Scientist: What surface does the binder cover?

Colleague: A mostly helical face of a bacterial cytoplasmic protein, where nonpolar patches lie among charged and polar side chains. The binder is a nanobody.

Scientist: Here is the target: MFKDKTVAAEISALMLEIGAKLDNSVSLVQKSCDESELNTYRSAVGEIMGRMLIDIMNPIYKQHSELKPEQLS

And the starting nanobody: EVQLLESGGGEVQPGGSLRLSCAASGFTDGIDIMSWYRQAPGKQREWVSTIGFFGGIDYAESVKGRFTISRDNAKNTLYLQMSSLRAEDTAVYYCAKTVLSLSGGLVGQETYWGQGTLVTVKP

Predicted structure:
């Protein structure tokens, strides 16, 4: 995805930023809400994160493997 | 067969430091969230810290500034660096891994627990 490496790098950086914010939103619910609300919210966020990874990020890294962060190995 | 193995617990003086490790094995690739919990004698298990799949980190207020969570994905190992330890930090510390899976638009989640490692802060 994205022949232009500059565009690929900018979108990858955006996805990583959004991903970290989604991580922190789950932690907020974990510390502030009961287990039932956590399980429901975490499942919904997991679907969003999975779509970001499978449909956007992995296609970018297939074409621009040097952009893939080590933490996503 | 999936496994989480905690290590690094022991006895320490107040103000001391310990580093806990949790080695994960047998898990397939996927989106995961890893956490530390602890349980003091006679108390409910409480959340300590979480590191998310994209590296987002958070801590319970009682440990913020003293504990640091990290992970090494190449080694499949979660860490908890504990410093400025206090008597109230005495507990069995548990590693937890929540795995999220996608299947046909349904998101499954399952949480796995280790056996625990004891941390004792002497009075």
């Amino acid at each position: 995805m994205f022949k232009d490496k500059t565009v690929a790098a900018e979108i990858s950086a955006l996805m990583l930023e959004i991903g970290a914010k989604l991580d922190n939103s789950v932690s907020l619910v974990q510390k502030s809400c009961d287990e039932s609300e956590l399980n429901t919210y975490r499942s919904a966020v997991g679907e969003i994160m999975g779509r970001m990874l499978i449909d956007i990020m992995n296609p970018i890294y297939k074409q621009h493997s040097e952009l893939k962060p080590e933490q996503l190995s | 067969e999936v496994q989480l193995l905690e290590s690094g617990g022991g006895e320490v003086q107040p103000g001391g430091s310990l580093r806990l490790s949790c080695a994960a094995s047998g898990f397939t690739d996927g989106i995961d969230i890893m956490s530390w919990y602890r349980q003091a004698p006679g108390k409910q298990r409480e959340w300590v810290s979480t590191i998310g799949f994209f590296g987002g980190i958070d801590y319970a207020e009682s440990v913020k500034g003293r504990f640091t969570i990290s992970r090494d994905n190449a080694k499949n190992t979660l860490y908890l660096q504990m410093s400025s330890l206090r008597a109230e930090d005495t507990a069995v510390y548990y590693c937890a891994k929540t795995v999220l899976s996608l299947s046909g638009g349904l998101v499954g989640q399952e949480t796995y627990w280790g056996q625990g490692t004891l941390v004792t802060v002497k009075p």

Colleague: Numbering runs sequentially along each chain, not by an antibody scheme. The structures and binding effects, however plausible, are computed rather than measured.

Scientist: In the first round, does mutating the binder's Phe54 to Leu do anything to binding?

Colleague: Yes, it greatly weakens predicted binding. Phe54, in CDR2, rests against target Gly19, Met49 and Met57, and with Leu the model finds no reliable placement. The start remains our working design.

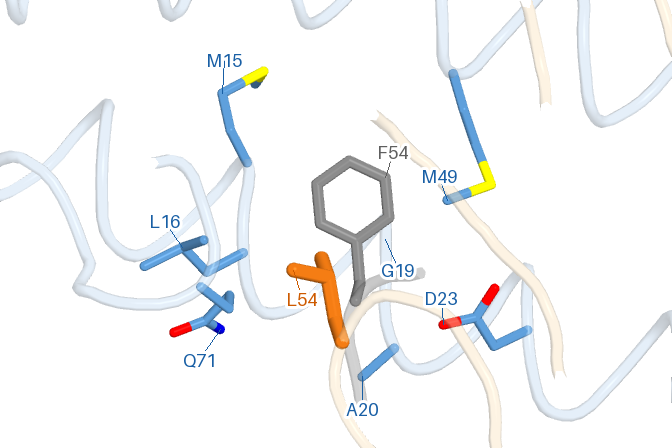
Phe54 to Leu, with the old side chain gray, the new one orange, and target residues including Gly19, Asp23 and Met49 blue. In every panel, a dashed line is a polar contact in that particular model; a bond that most other predictions lack is treated as absent in the text.

Scientist: Is Leu100 to Phe, in CDR3, an upgrade or a downgrade?

Colleague: A predicted upgrade, and it joins the working design. Leu only grazes target Arg42 and Gly46, whereas Phe lies against both. The broad ring probably covers the surface that glycine leaves open.

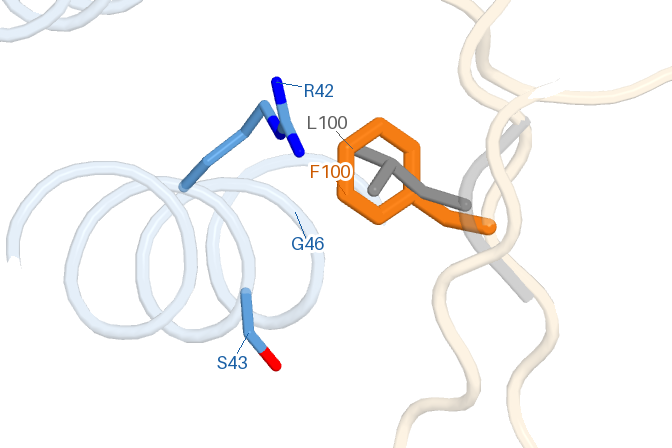
Leu100 to Phe beside target Arg42, Ser43 and Gly46.

Scientist: Do Phe53 to His, Ile57 to Thr, Ser103 to Pro and Gly108 to Thr together gain affinity?

Colleague: No, predicted affinity falls sharply, and no dependable complex emerges. In CDR2, Phe53 had touched target Leu53 and Leu72, and Ile57's backbone had bonded to target Asn24; the two CDR3 positions had no lasting contact. Polar histidine may suit those leucines poorly, but its effect isn't isolated.

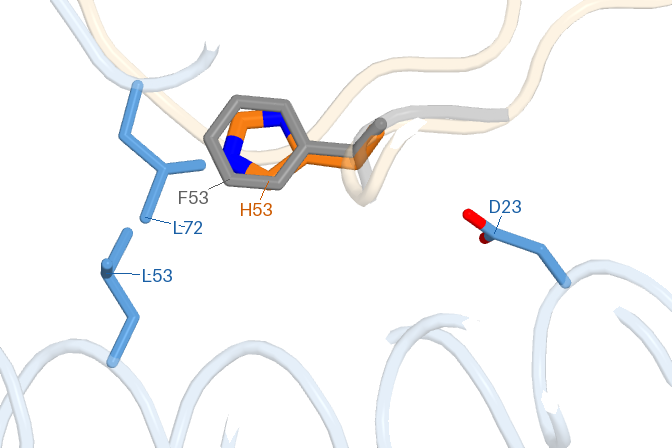
Phe53 to His near target Asp23, Leu53 and Leu72.

Scientist: Does Asp32 to Ser with Gly56 to Val compromise binding?

Colleague: No, it's a predicted improvement, and both are kept. Val56 retains glycine's backbone hydrogen bond to target Asp23 and adds packing against target Ala20, Asp23 and Asn24. That plausibly helps, although Ser32, in CDR1, could contribute without a stable contact.

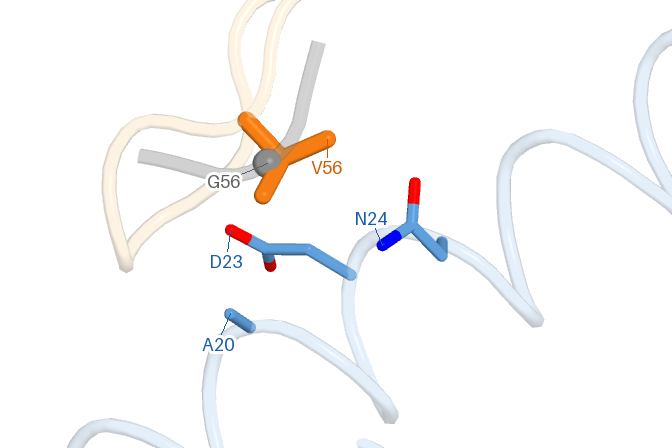
Gly56 to Val beside target Ala20, Asp23 and Asn24.

Scientist: With Phe53 to Tyr, Asp58 to Asn, Leu102 to Glu and Gly105 to Arg, would binding suffer?

Colleague: Yes, severely, by prediction. Tyr53 trades the target's two leucines for Met49, Asn58 replaces a salt bridge to target Lys31 with a hydrogen bond, and Glu102 leaves target Glu47 and Gly50 for Ile54, perhaps through charge repulsion. Arg105 gains a backbone bond to target Arg51, but the set is dropped.

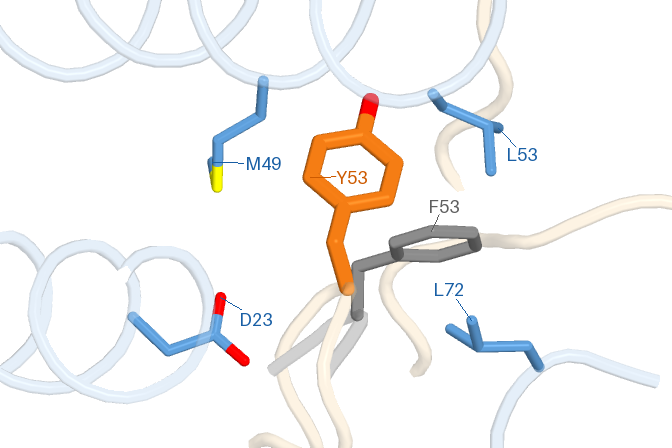
Phe53 to Tyr among target Asp23, Met49, Leu53 and Leu72.

Scientist: Does Phe54 to Leu do anything in the current working design?

Colleague: Yes, modelled binding is again much weaker, with no trustworthy placement. Here the ring also reaches target Leu16, Asp23 and Leu72, and leucine probably cannot fill so broad a pocket.

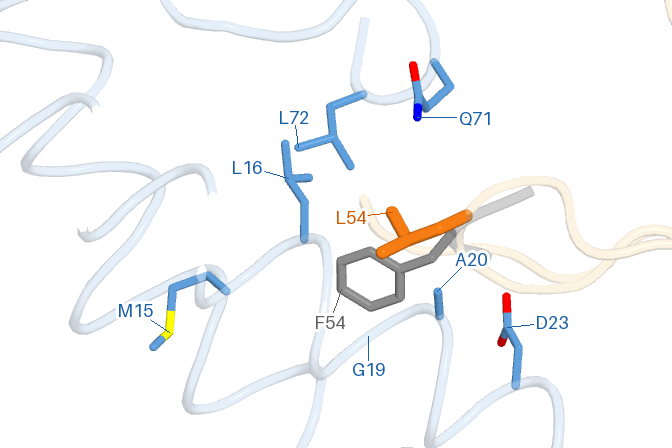
Phe54 to Leu near target Leu16, Gly19, Asp23 and Leu72.

Scientist: Is returning Phe100 to Leu an upgrade or a downgrade?

Colleague: A large predicted downgrade. Leu touches target Gly46 and Met49 but gives up Arg42, suggesting that the ring's fit against the arginine matters.

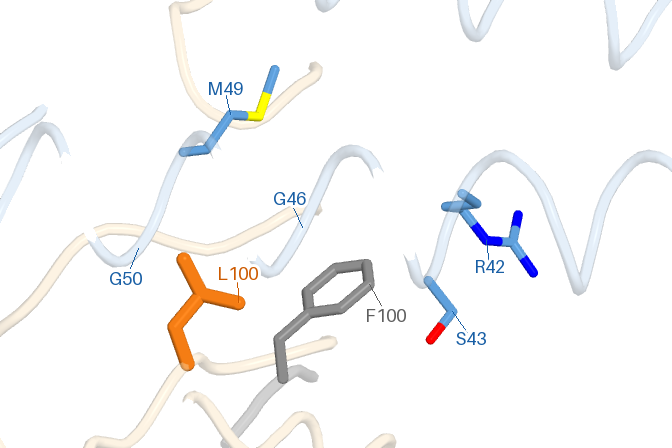
Phe100 to Leu near target Arg42, Gly46 and Met49.

Scientist: Does Gly55 to Leu with Asp58 to Ser gain affinity?

Colleague: No, it reduces predicted affinity. Leu55 adds contact with target Gln71, while Ser58 keeps a hydrogen bond to target Ser27 but loses the Lys31 salt bridge. The missing charge is a likely cause, though the mutations come together.

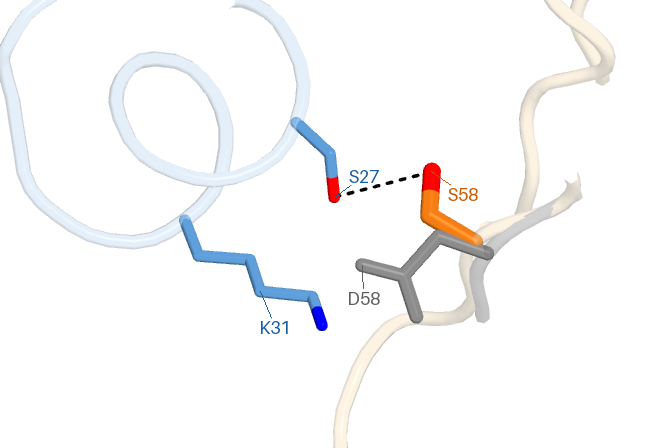
Asp58 to Ser beside target Ser27 and Lys31.

Scientist: Does Thr98 to Glu, in CDR3, compromise binding?

Colleague: Yes, heavily, in the prediction. Glu keeps threonine's contact with target Arg42 and adds a salt bridge, but binder Gln109 loses its hydrogen bonds to target Asn39, Arg42 and Ser43. The new pair may displace a more valuable network.

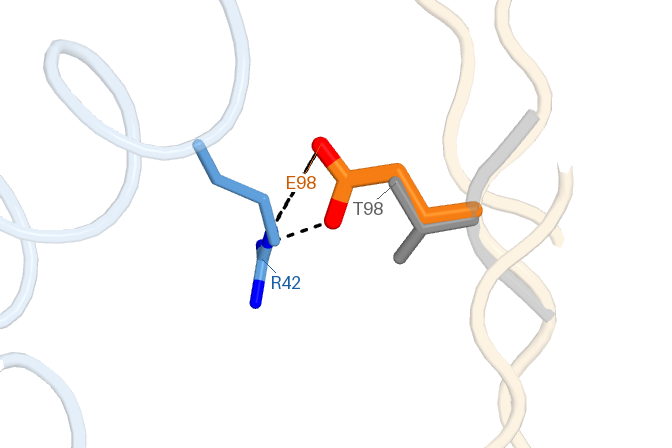
Thr98 to Glu beside target Arg42.

Scientist: Would binding suffer with Phe53 to His and Val56 to Gly?

Colleague: Yes, it's expected to suffer badly. Both backbones still bond to target Asp23, but packing disappears against target Leu53 and Leu72 and around Ala20. Those backbone bonds alone seem insufficient.

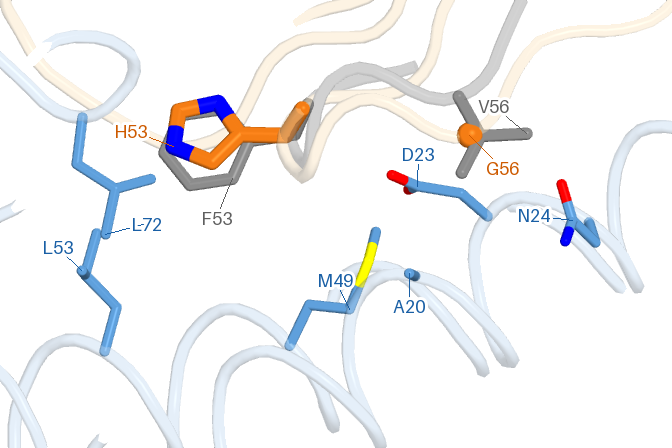
Phe53 to His and Val56 to Gly near target Ala20, Asp23, Leu53 and Leu72.

Scientist: Do Phe54 to Trp and Tyr59 to His affect binding at all?

Colleague: Yes, they greatly weaken computed binding. Trp keeps most of phenylalanine's contacts, and position 59 still only brushes target Lys31. Binder Asn73 loses its bond to target Gln71, so the larger ring may shift the fit, but the contacts hardly explain such a drop.

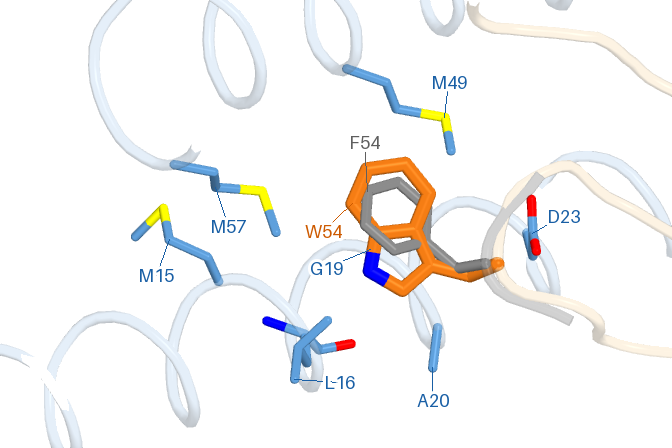
Phe54 to Trp among target Leu16, Gly19, Met49 and Met57.

Scientist: Take Ser32 to Asp, Val56 to Ser, Ser103 to Thr and Gln109 to Glu. Upgrade or downgrade?

Colleague: A steep predicted downgrade. Ser56 exchanges packing for hydrogen bonds at target Ala20 and Asn24. Glu109 forms a salt bridge with target Arg42 but loses the bonds to the Asn39 and Ser43 backbones. Either exchange could be costly; binder positions 32 and 103 still make no lasting contact.

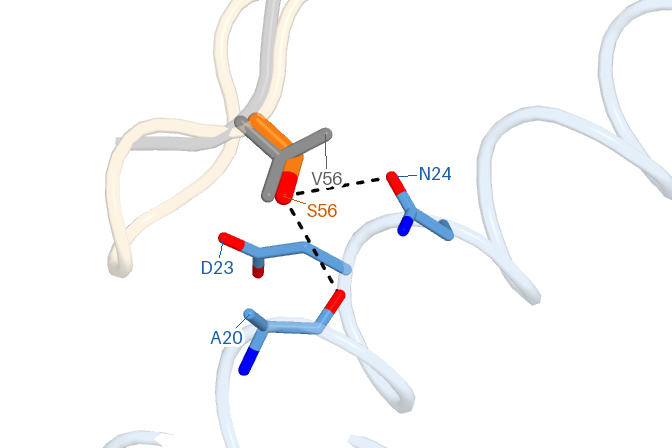
Val56 to Ser beside target Ala20, Asp23 and Asn24.

Scientist: Is Ile33 to Asp, in CDR1, a gain-of-affinity mutation?

Colleague: No, predicted affinity drops. Ile leans on target Arg42, whereas Asp sits near target Asp23, where like charges probably repel. Binder Gln109 also loses its bonds to target Asn39 and Arg42.

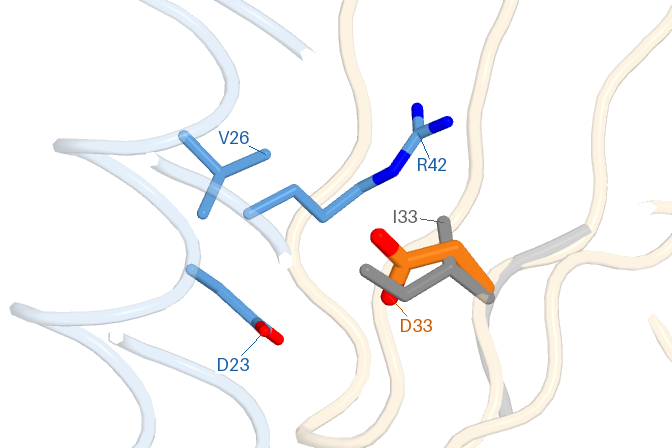
Ile33 to Asp near target Asp23, Val26 and Arg42.

Scientist: Does Asp58 to Leu compromise binding?

Colleague: Yes, predicted binding is far poorer, and the nanobody has no convincing placement. Leucine can neither pair with target Lys31 nor hydrogen-bond to Ser27 through its side chain, which likely explains it.

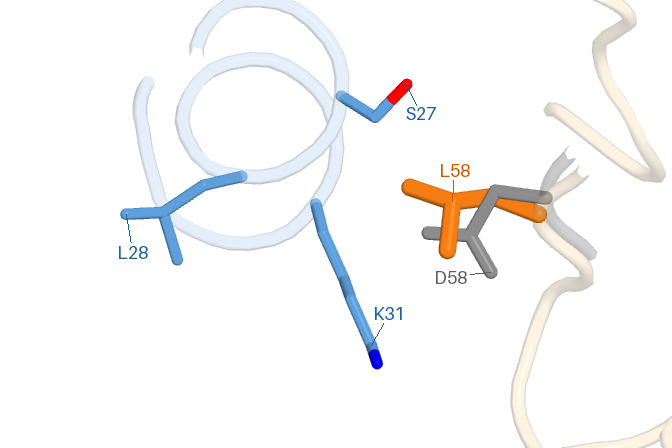
Asp58 to Leu near target Ser27, Leu28 and Lys31.

Scientist: Would binding suffer with Met34 to Thr, Ile57 to Thr, Tyr59 to Trp and Ser101 to Asp?

Colleague: No, it's actually predicted to improve, and all four enter the working design. Trp59, like Tyr, only skims target Lys31, and the others make no persistent contact before or after. The contacts don't explain this gain.

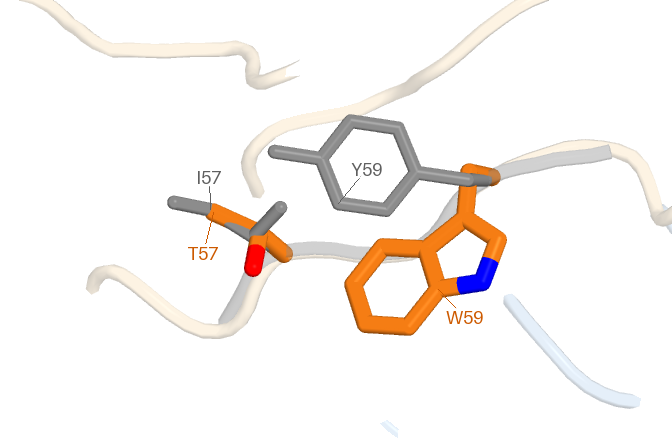
Tyr59 to Trp and Ile57 to Thr, with no target residue close enough to draw.

Scientist: Does reverting Val56 to Gly, Thr57 to Ile, Trp59 to Tyr and Phe100 to Leu do anything?

Colleague: Yes, it weakens modelled binding greatly. Ile57 regains a backbone bond to target Asn24, but Gly56 loses packing against target Ala20 and Asp23, and Leu100 scarcely reaches target Arg42 and Gly46. Lost packing probably dominates.

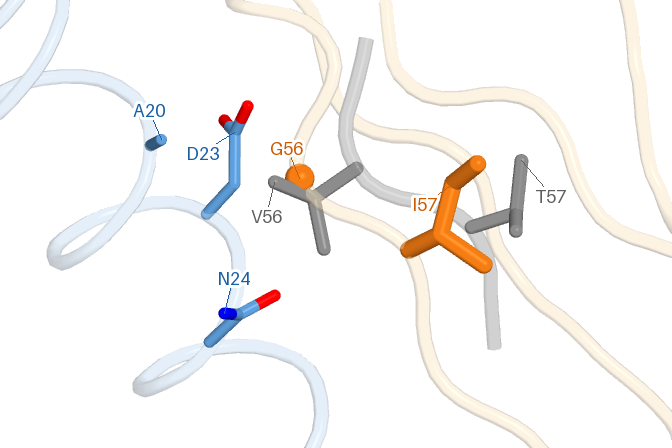
Val56 to Gly and Thr57 to Ile near target Ala20, Asp23 and Asn24.

Scientist: Is Gln109 to Trp an upgrade or a downgrade?

Colleague: A major predicted downgrade. Trp lies against target Arg42 and Ser43 but lacks glutamine's hydrogen bonds to Asn39 and Arg42, and binder Phe100 loses its hold on that arginine. Bulk appears a poor substitute for those bonds.

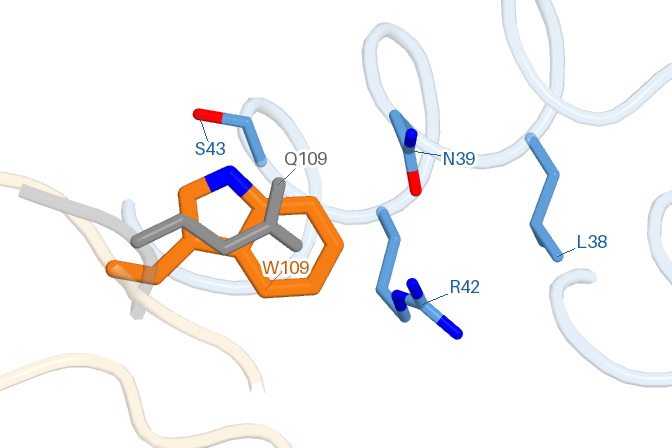
Gln109 to Trp near target Asn39, Arg42 and Ser43.

Scientist: Does Phe100 to Leu gain affinity in this working design?

Colleague: No, computed affinity again falls steeply. Leu keeps target Gly46 but loses Arg42, reinforcing the case for a ring here.

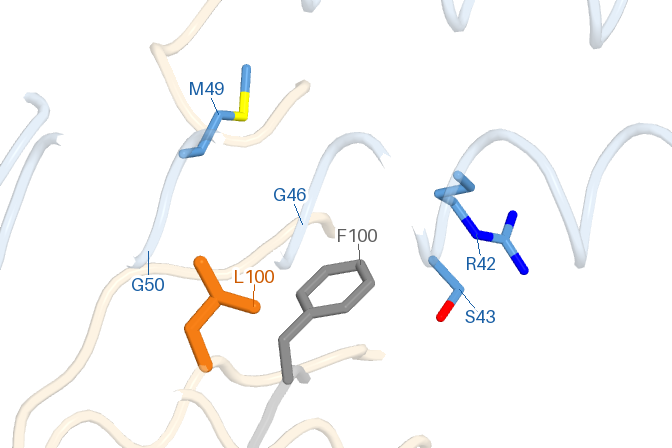
Phe100 to Leu beside target Arg42, Ser43 and Gly46.

Scientist: Which design comes out best overall?

Colleague: The one from round fifteen, predicted to bind far better than the start. It carries Asp32 to Ser, Met34 to Thr, Gly56 to Val, Ile57 to Thr, Tyr59 to Trp, Leu100 to Phe and Ser101 to Asp.

Its sequence is: EVQLLESGGGEVQPGGSLRLSCAASGFTDGISITSWYRQAPGKQREWVSTIGFFGVTDWAESVKGRFTISRDNAKNTLYLQMSSLRAEDTAVYYCAKTVFDLSGGLVGQETYWGQGTLVTVKP

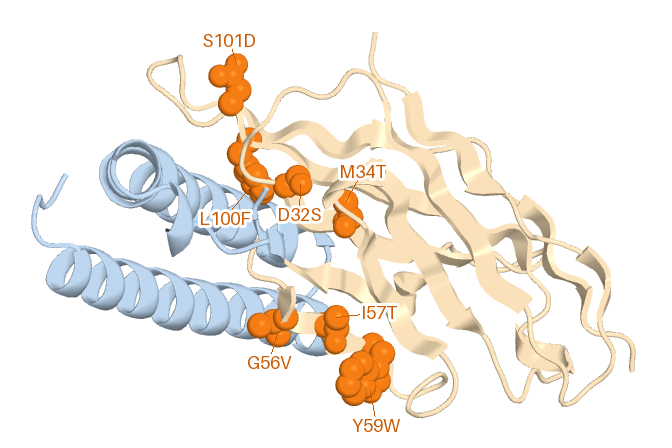
The final complex, with the target pale blue, the binder pale orange and side chains that differ from the start as orange spheres.

Scientist: So what does this target want from a binder?

Colleague: The predictions favor a CDR2 whose backbone at positions 53 to 56 hydrogen-bonds to target Asp23, with Phe54 in the nonpolar pocket and Asp58 paired with target Lys31. Phe53 and Val56 appear to add useful packing, though neither is changed alone. Around target Arg42, they favor nonpolar Ile33, small neutral Thr98, aromatic Phe100 and hydrogen-bonding Gln109.

They disfavor leucine at binder positions 54, 58 and 100, tryptophan at 109 and possibly 54, and acidic side chains at 33 and 98. Even a new salt bridge seems a poor trade if it costs Gln109 its hydrogen bonds.